# Minibinder variants against the 4-hydroxyphenylacetate 3-monooxygenase reductase component

The target was the reductase component of 4-hydroxyphenylacetate 3-monooxygenase from Bacillales, or possibly one domain of it.

Target sequence: MDDRLFKTAMSKFTTGVTVVTTEWENEVHGMTANAFMSVSLDPKLILVSIDNKARMKAVIEQSGSFAISILAEGHEDVSMHFARQKEKEDLALTTFAGVPTVDGAIATIVCDLHDTSLQGDHTLFIGRVKDVAVTDQSPLVYYQGSYKKI

The site included a basic helix bearing Arg4 and Lys7, a strand-and-loop surface around Thr32, Asn34 and Tyr142, and a polar loop around Gln85. Binding outcomes and structures alike came from computation, and none was measured.

Starting binder, 92 residues: GYSEVFNFLRSVKGMSPEEVLEKLKYYEEKYGIKVYKDKDDDGKTYVEVEFDSDEFDDDDDKNLDSLVSNVPGFERYSAFPGDGDASVRYFF

Predicted starting complex, target first:
């Protein structure tokens, strides 16, 4: 099975879009991701799958904490910024539960790093949820390589 | 870097899909890029060029952004937002 067919199949699974953030040595790090899911209610766990080549892998391992900002409709520019595709000059960050987060997210989840699992060319980062914030906004959606709305 | 490939891509206006694909297959061998020809959901033919973004220098990043921003018919493509893939599609 070639990589393109596999990626095409995965792109048919509609997702939200997240930005993973953390702070280490007084520097804020962020990365766009959609390989996010809930894991457990007791204890409250989530995961995000991060490419082993990404700087974020090493940074979270060092910081021991991270946040997930679930992006709102109209924030494609924030997603593109943290995807290193197009810089956003007026990027707005805030702090929630002691961790840097994206301002205006529809939901924000702050985690301690609970566990990791090396899986091929990615590492699954399991977060133990410390705090959440939610808003009543429409989500940013990703489907077949394109940002969508519902 | 991939400057020769980007220079070619800027000049594809008016070429047939077959002509574009033939030249890109030459670059596939020379530079190790991956090239695909396919159709979108509306049946519109495109070629896709996948670069190895780990091999990008500063000029490659600028060239990719300039290509997508300034040359009609090109779109950036990534199956996952934030993935390290550097791909463009040209629509005929």
């Amino acid at each position: 099975m070639d990589d393109r067919l596999f990626k095409t199949a995965m792109s048919k699974f509609t997702t939200g879009v997240t930005v993973v953030t953390t702070e280490w040595e007084n520097e804020v790090h962020g990365m766009t991701a959609n390989a996010f899911m809930s894991v457990s209610l007791d204890p409250k766990l989530i995961l995000v799958s991060i490419d082993n080549k990404a700087r974020m892998k090493a940074v979270i391992e060092q910081s021991g904490s991270f946040a997930i900002s679930i992006l709102a409709e109209g924030h494609e520019d924030v997603s593109m910024h943290f995807a290193r595709q197009k810089e956003k000059e007026d990027l707005a960050l805030t702090t929630f539960a002691g961790v840097p987060t994206v301002d205006g997210a529809i939901a924000t989840i702050v985690c301690d790093l609970h566990d990791t699992s090396l899986q091929g060319d990615h590492t699954l980062f399991i977060g133990r949820v410390k705090d959440v914030a939610v808003t009543d906004q429409s989500p940013l959606v990703y489907y077949q390589g394109s940002y969508k709305k519902i | 870097g991939y400057s020769e490939v980007f220079n070619f891509l800027r000049s594809v206006k008016g070429m047939s899909p077959e002509e574009v694909l033939e030249k890109l297959k030459y670059y596939e061998e020379k530079y190790g890029i991956k090239v695909y020809k396919d159709k979108d959901d509306d049946g519109k033919t495109y070629v896709e060029v996948e670069f190895d973004s780990d091999e990008f220098d500063d000029d490659d990043d600028k060239n990719l952004d300039s290509l997508v921003s300034n040359v009609p018919g090109f779109e950036r493509y990534s199956a996952f937002p934030g993935d390290g893939d550097a791909s463009v599609r040209y629509f005929f």

At the start, the binder's strands met the basic helix with acidic and tyrosine side chains, while its loop around Pro81 lay against the Thr32 surface. All mutations were in the binder. Each variant was made from, and compared with, the best design so far, called the incumbent.

Variant 1. Gly82 to Arg put a long, charged side chain on a loop residue that had grazed target Thr32 and Ala83. Computed binding held level, and the starting design stayed the incumbent. The arginine also reached target Asp51, Gln85 and His122, but all its contacts were faint, which may explain why the extra length added nothing.

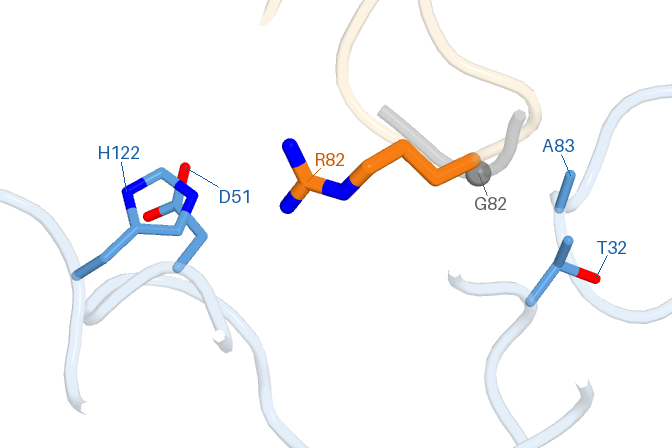
Gly82 to Arg near target Thr32, Asp51, Ala83 and His122, with the old residue in gray, the new one in orange and target residues in blue. Only one of the repeated predictions is pictured each time, with dashes for its possible hydrogen bonds; only those that persist from model to model count as bonds in the text.

Variant 2. Asp61 to Ile changed a residue in the third helix that had no lasting contact with the target. The result was a large predicted gain, and this variant became the incumbent. Ile61 packed against target Arg84, Gln85 and Lys86, whose aliphatic stems probably suited a hydrophobic partner despite their polar tips. Elsewhere, binder Asp52 formed a salt bridge with target Lys53, and the backbones of binder Ser53 and Phe56 hydrogen-bonded to target Arg84.

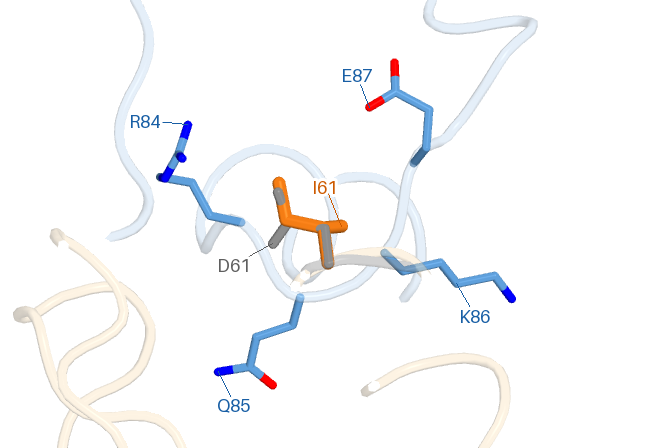
Asp61 to Ile near target Arg84, Gln85, Lys86 and Glu87, with the old binder laid onto the new pose.

Variant 3. Phe56 to Thr replaced a loop residue whose backbone bonded to target Arg84. The variant was predicted to bind worse and was set aside. Thr56 had no persistent target contact, and the bridge from binder Asp52 to target Lys53 disappeared. The larger, hydrophobic side chain may have helped hold the loop's backbone in position.

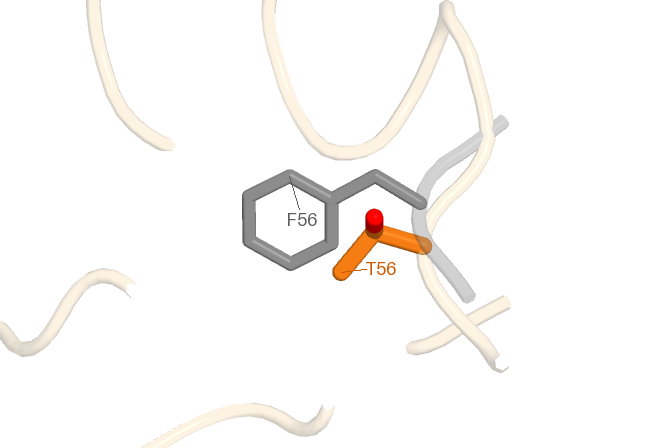
Phe56 to Thr, with the old binder laid onto the new pose and no target residue near enough to draw.

Variant 4. Phe56 to Ser was paired with Asp83 to Ser. Phe56 had its backbone bond to target Arg84, while Asp83, in another loop, lay against target His122 and hydrogen-bonded to it, close to the like charge of target Asp51. Computed binding went down, and neither mutation was kept. Ser56 lost the backbone bond and Ser83 only brushed target Ala83. Either loss could have outweighed any relief of charge repulsion.

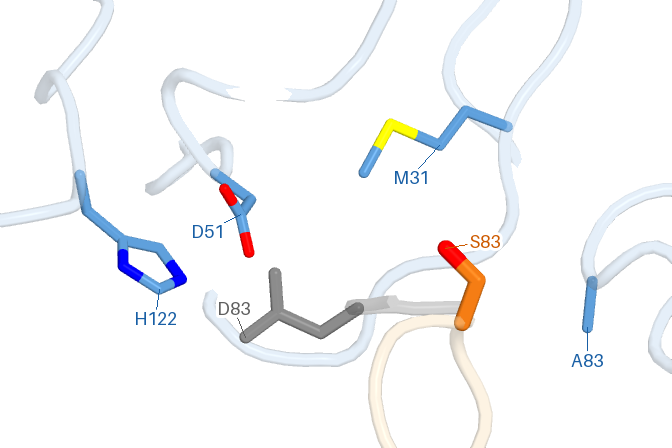
Asp83 to Ser beside target Met31, Asp51, Ala83 and His122.

Variant 5. Asp54 to His and Phe80 to Arg altered two loops. Asp54 had sat near the negatively charged target Asp51, and Phe80 had rested on target Met10. The pair was predicted to be advantageous and was carried forward. His54 hydrogen-bonded to target Asp51 and packed against it, Lys53 and Ala54, whereas Arg80 only skimmed target Asn34 and Ala35. Exchanging repulsion for a hydrogen bond was a plausible reason, although neither mutation was tested alone.

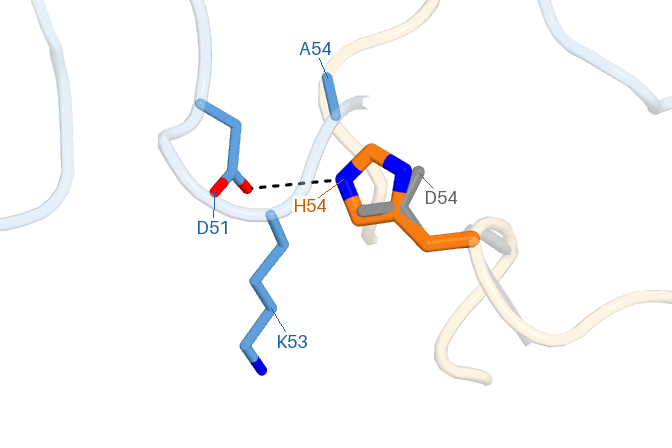
Asp54 to His beside target Asp51, Lys53 and Ala54.

Variant 6. Ala79 to Pro changed a loop residue that lay against target Lys7. Predicted binding was about the same, so the incumbent stood. Proline kept that packing. Binder Leu64 and Ser78 gained contacts with target Gln85, but binder Ser53 lost its bond to target Arg84, and these shifts may have offset one another.

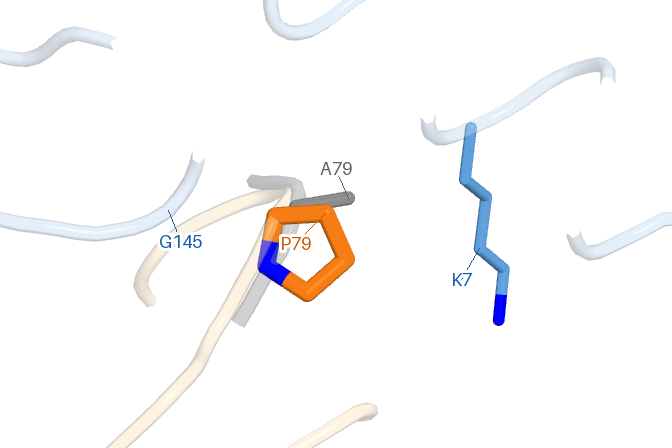
Ala79 to Pro with target Lys7 and Gly145.

Variant 7. Glu48 to Asp shortened a second-strand residue salt-bridged to target Arg4, and Asp83 to Ala replaced the loop residue bonded to target His122. Together they gave a predicted loss and were dropped. Asp48 preserved the bridge, while Ala83 made only faint contact with target Asp51. This again suggested that the His122 bond was useful, without isolating its contribution.

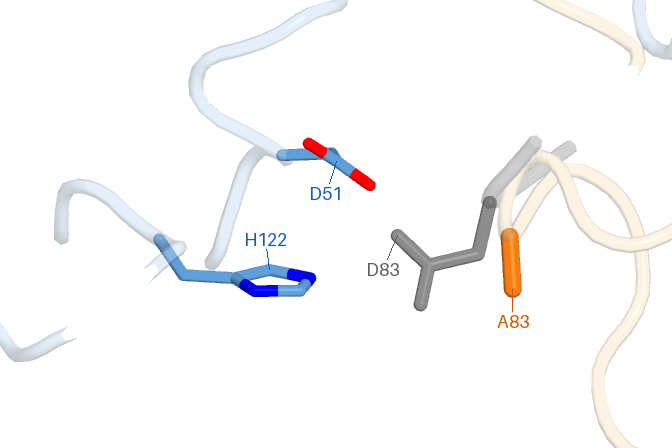
Asp83 to Ala with target Asp51 and His122.

Variant 8. Tyr46 to Glu and Arg89 to Gly changed the second and fourth strands. Tyr46 had hydrogen-bonded to target Arg4, and Arg89 had placed a like charge near it. The combination was predicted to be damaging, leaving the incumbent in place. Glu46 scarcely reached Arg4, and Gly89 had no stable target contact. Better charge matching apparently could not offset the lost hydrogen bond, a strand loosened by glycine, or both.

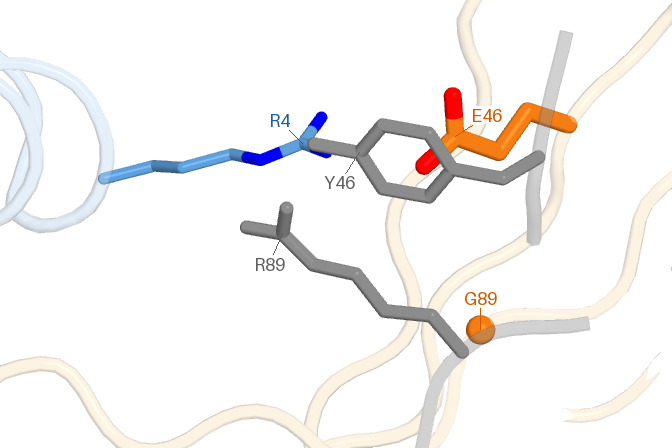
Tyr46 to Glu and Arg89 to Gly with target Arg4.

Variant 9. Pro81 to Tyr enlarged the loop residue seated on target Thr32, Asn34 and Tyr142. Computed binding fell, and proline was retained. The tyrosine made only glancing contacts with target Ala33, Asn34, Ala35 and His122. Proline's compact ring and constrained backbone probably fitted this surface better than an aromatic side chain.

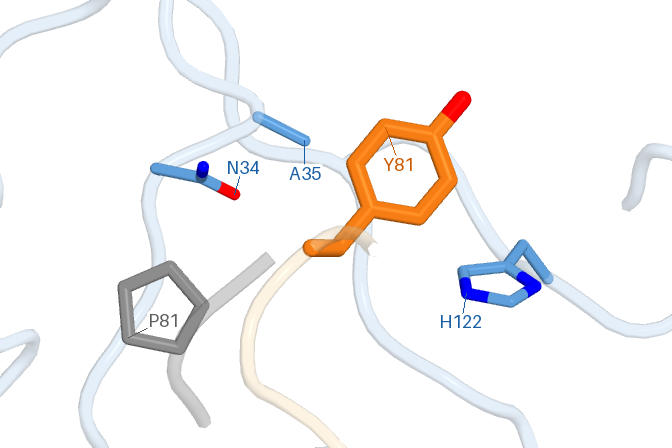
Pro81 to Tyr near target Asn34, Ala35 and His122, with the old binder laid onto the new pose.

Variant 10. Leu64 to Tyr changed a third-helix residue in light contact with target Gln85. This variant was predicted to bind better and became the incumbent. Tyr64 packed against Gln85, binder Asp65 gained a salt bridge with target Lys86, and binder Arg76 traded a bond to the Gln85 backbone for hydrogen bonds to the side chains of target Gln85 and Tyr142. The broad ring may have steadied the glutamine and the polar contacts around it.

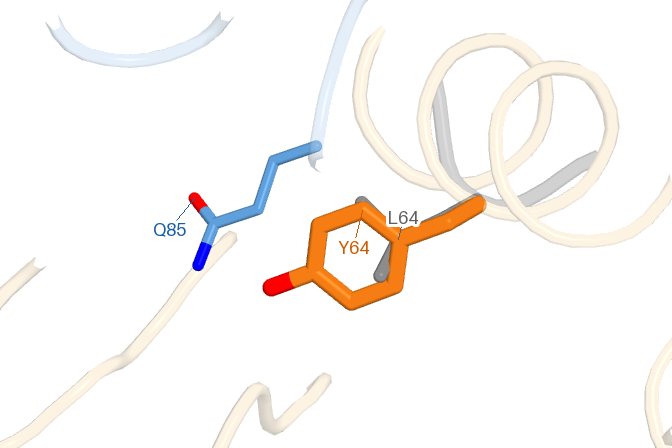
Leu64 to Tyr beside target Gln85.

Variant 11. Asp52 to Glu lengthened the second-strand residue that paired with target Lys53. The mutation was predicted to be tolerated, with no advantage, and was not adopted. Glutamate made the same salt bridge, suggesting that the flexible lysine could accommodate either length of acid.

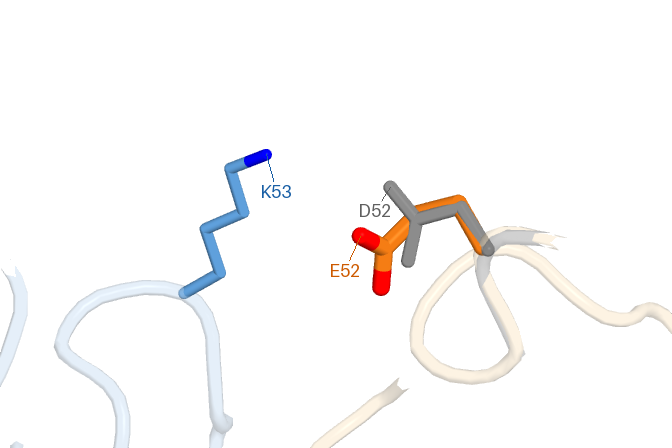
Asp52 to Glu beside target Lys53.

Variant 12. Tyr64 to Thr came with Pro81 to Trp. The helical tyrosine had rested on target Gln85, and the loop proline on target Thr32, Asn34 and Tyr142. A large predicted loss followed, and both mutations were discarded. Trp81 made extensive contacts, including packing against target Met80 and Ala83 and hydrogen bonds to target Asn34, Tyr142 and Tyr147. However, Thr64 hardly met Gln85, and binder Arg76 lost its bonds to the Gln85 and Tyr142 side chains. Disruption of that network or strain from the bulky tryptophan could have been responsible.

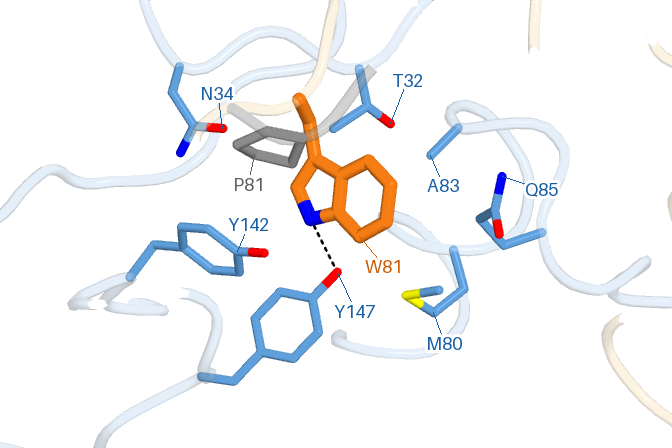
Pro81 to Trp among target Thr32, Asn34, Met80, Ala83, Gln85, Tyr142 and Tyr147.

Variant 13. Asp38 to Val and Phe56 to Ile replaced a first-strand residue salt-bridged to target Arg4 and the loop residue bonded to target Arg84. Computed binding went down sharply, and the incumbent remained. Val38 packed against Arg4 without pairing its charge, while Ile56 kept the backbone bond. Binder Ile61 lost its packing with target Gln85, and the bonds of binder Arg76 were rearranged. The missing salt bridge may have mattered, but the two mutations' effects could not be separated.

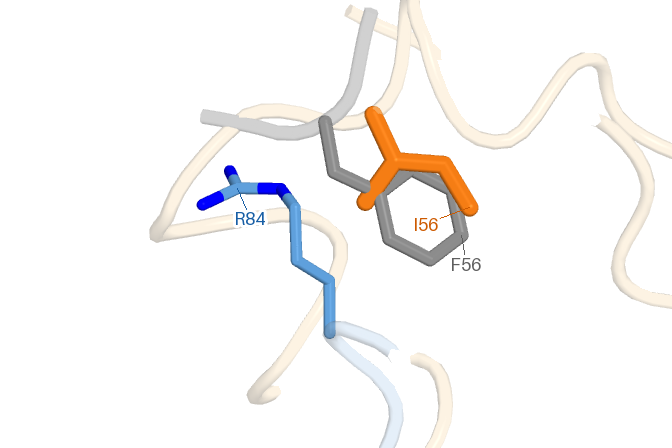
Phe56 to Ile with target Arg84.

Variant 14. Tyr36 to Trp enlarged a first-strand aromatic residue lying against target Arg4. There was essentially no predicted change, and tyrosine stayed. Tryptophan packed against the same arginine, so either ring seemed to offer an adequate surface.

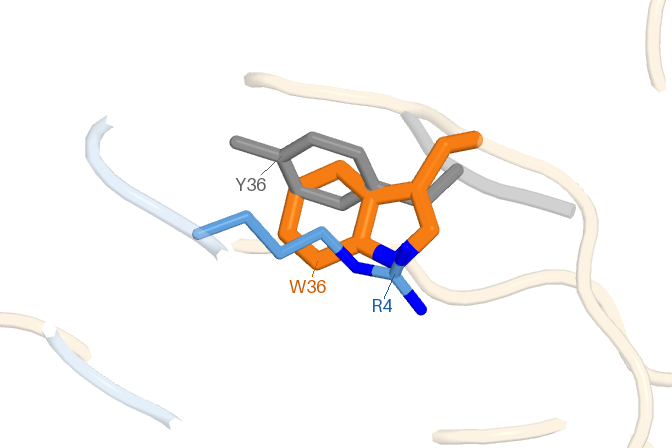
Tyr36 to Trp with target Arg4.

Variant 15. Arg89 to Lys exchanged basic residues on the fourth strand, near the like charge of target Arg4. The variant was predicted to bind about as well as the incumbent and did not replace it. Lys89 had no regular target contact, suggesting that the original repulsion had cost little.

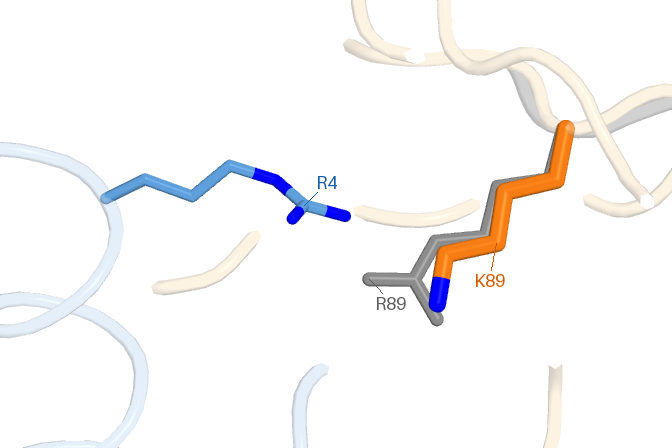
Arg89 to Lys with target Arg4.

Variant 16. Ile61 to Leu moved the branch point of the helical side chain nestled against target Arg84, Gln85 and Lys86. It was predicted to be damaging, so isoleucine was kept. Leucine still met Arg84 and Lys86 but contacted target Glu87 in place of Gln85. Binder Ser53 lost its bond to Arg84, and binder Asp65 its bridge to Lys86. Shape therefore appeared to matter here as well as hydrophobicity.

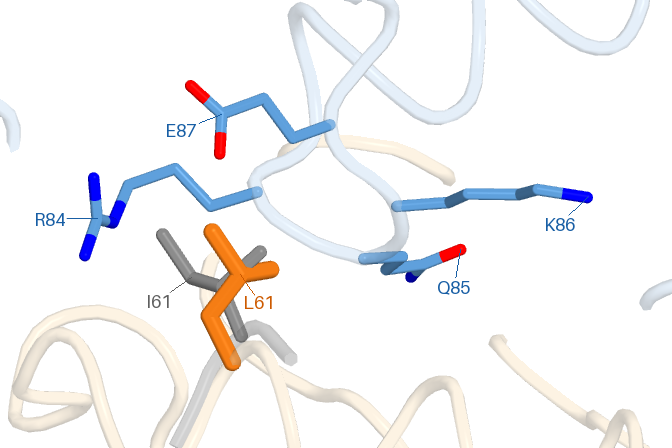
Ile61 to Leu beside target Arg84, Gln85, Lys86 and Glu87.

Variant 17. Ser78 to Trp changed a small loop residue whose backbone hydrogen-bonded to target Tyr142 and Gly145. The variant was predicted to bind far worse and was set aside. Tryptophan packed against target Ala83 and Gln85 and kept the Tyr142 bond, but lost the one to Gly145. Binder Arg76 also lost its bonds to Tyr142 and Gly145, and binder Pro81 no longer rested on target Thr32. The added bulk probably displaced this closely fitted segment.

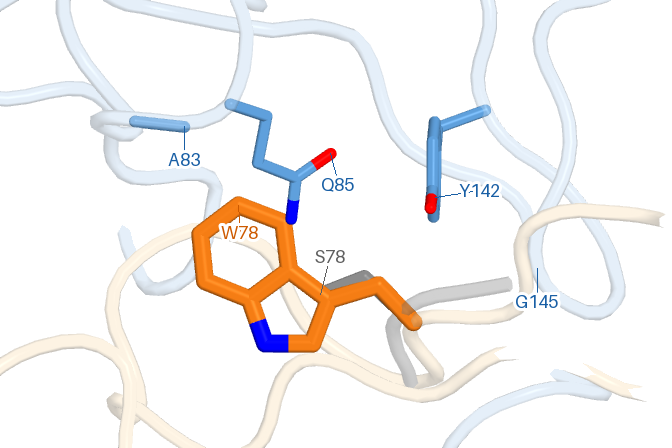
Ser78 to Trp among target Ala83, Gln85, Tyr142 and Gly145.

Variant 18. Glu48 to Leu made a second-strand residue hydrophobic where it had formed a salt bridge with target Arg4. Computed binding hardly moved, and the incumbent was retained. Leucine packed against Arg4, and binder Arg89 no longer sat close to that like charge. These changes may have compensated for the bridge, or the bridge may have contributed little.

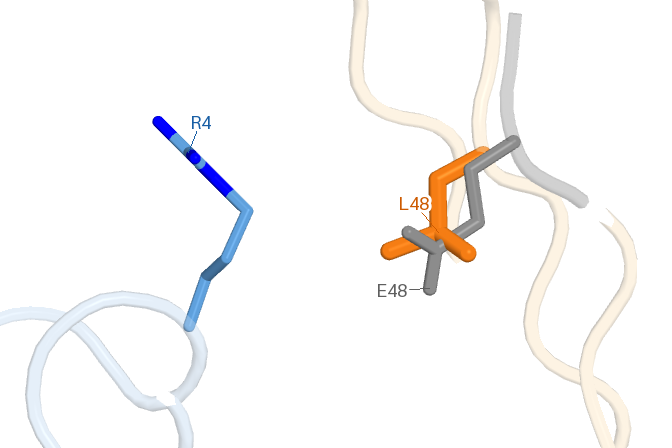
Glu48 to Leu with target Arg4.

The best design overall was variant 10, which carried Asp54 to His, Asp61 to Ile, Leu64 to Tyr and Phe80 to Arg. It was predicted to bind far better than the start, and its interface was modelled with confidence.

Final binder sequence: GYSEVFNFLRSVKGMSPEEVLEKLKYYEEKYGIKVYKDKDDDGKTYVEVEFDSHEFDDDDIKNYDSLVSNVPGFERYSARPGDGDASVRYFF

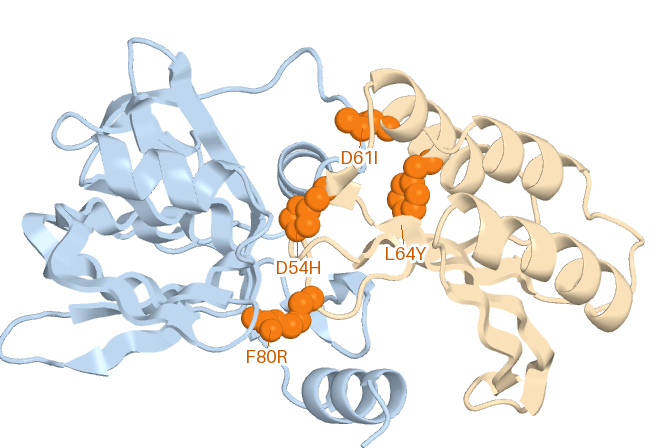
The final complex, with the target in pale blue, the binder in pale orange and the side chains that differ from the start as orange spheres.

At the target's Arg84 to Lys86 loop, the predictions favored well-shaped packing from the binder's third helix. Isoleucine at position 61 did far better than aspartate and better than leucine, and tyrosine at 64 did better than leucine. Binder Asp65 and Arg76 supplied the surrounding polar contacts, while small polar replacements for binder Phe56 accompanied predicted losses. Near target Asp51, Lys53 and His122, the favored binder had an acid of either length at 52, histidine at 54 and aspartate at 83, although the evidence for the last two came only from paired mutations.

At the target's basic helix, the favored binder offered acids and aromatic rings: Glu50 and Asp85 paired with target Lys7, and Tyr36, Asp38, Tyr46 and Glu48 surrounded target Arg4. Binder positions 36, 48 and 89 tolerated the single mutations tried, whereas paired mutations that removed Asp38 or Tyr46 lowered computed binding. Against target Thr32, Asn34, Tyr142 and Gly145, the predictions favored the binder's compact Ser78 and Pro81. They argued for avoiding large aromatic residues at both positions, even where those made new contacts of their own.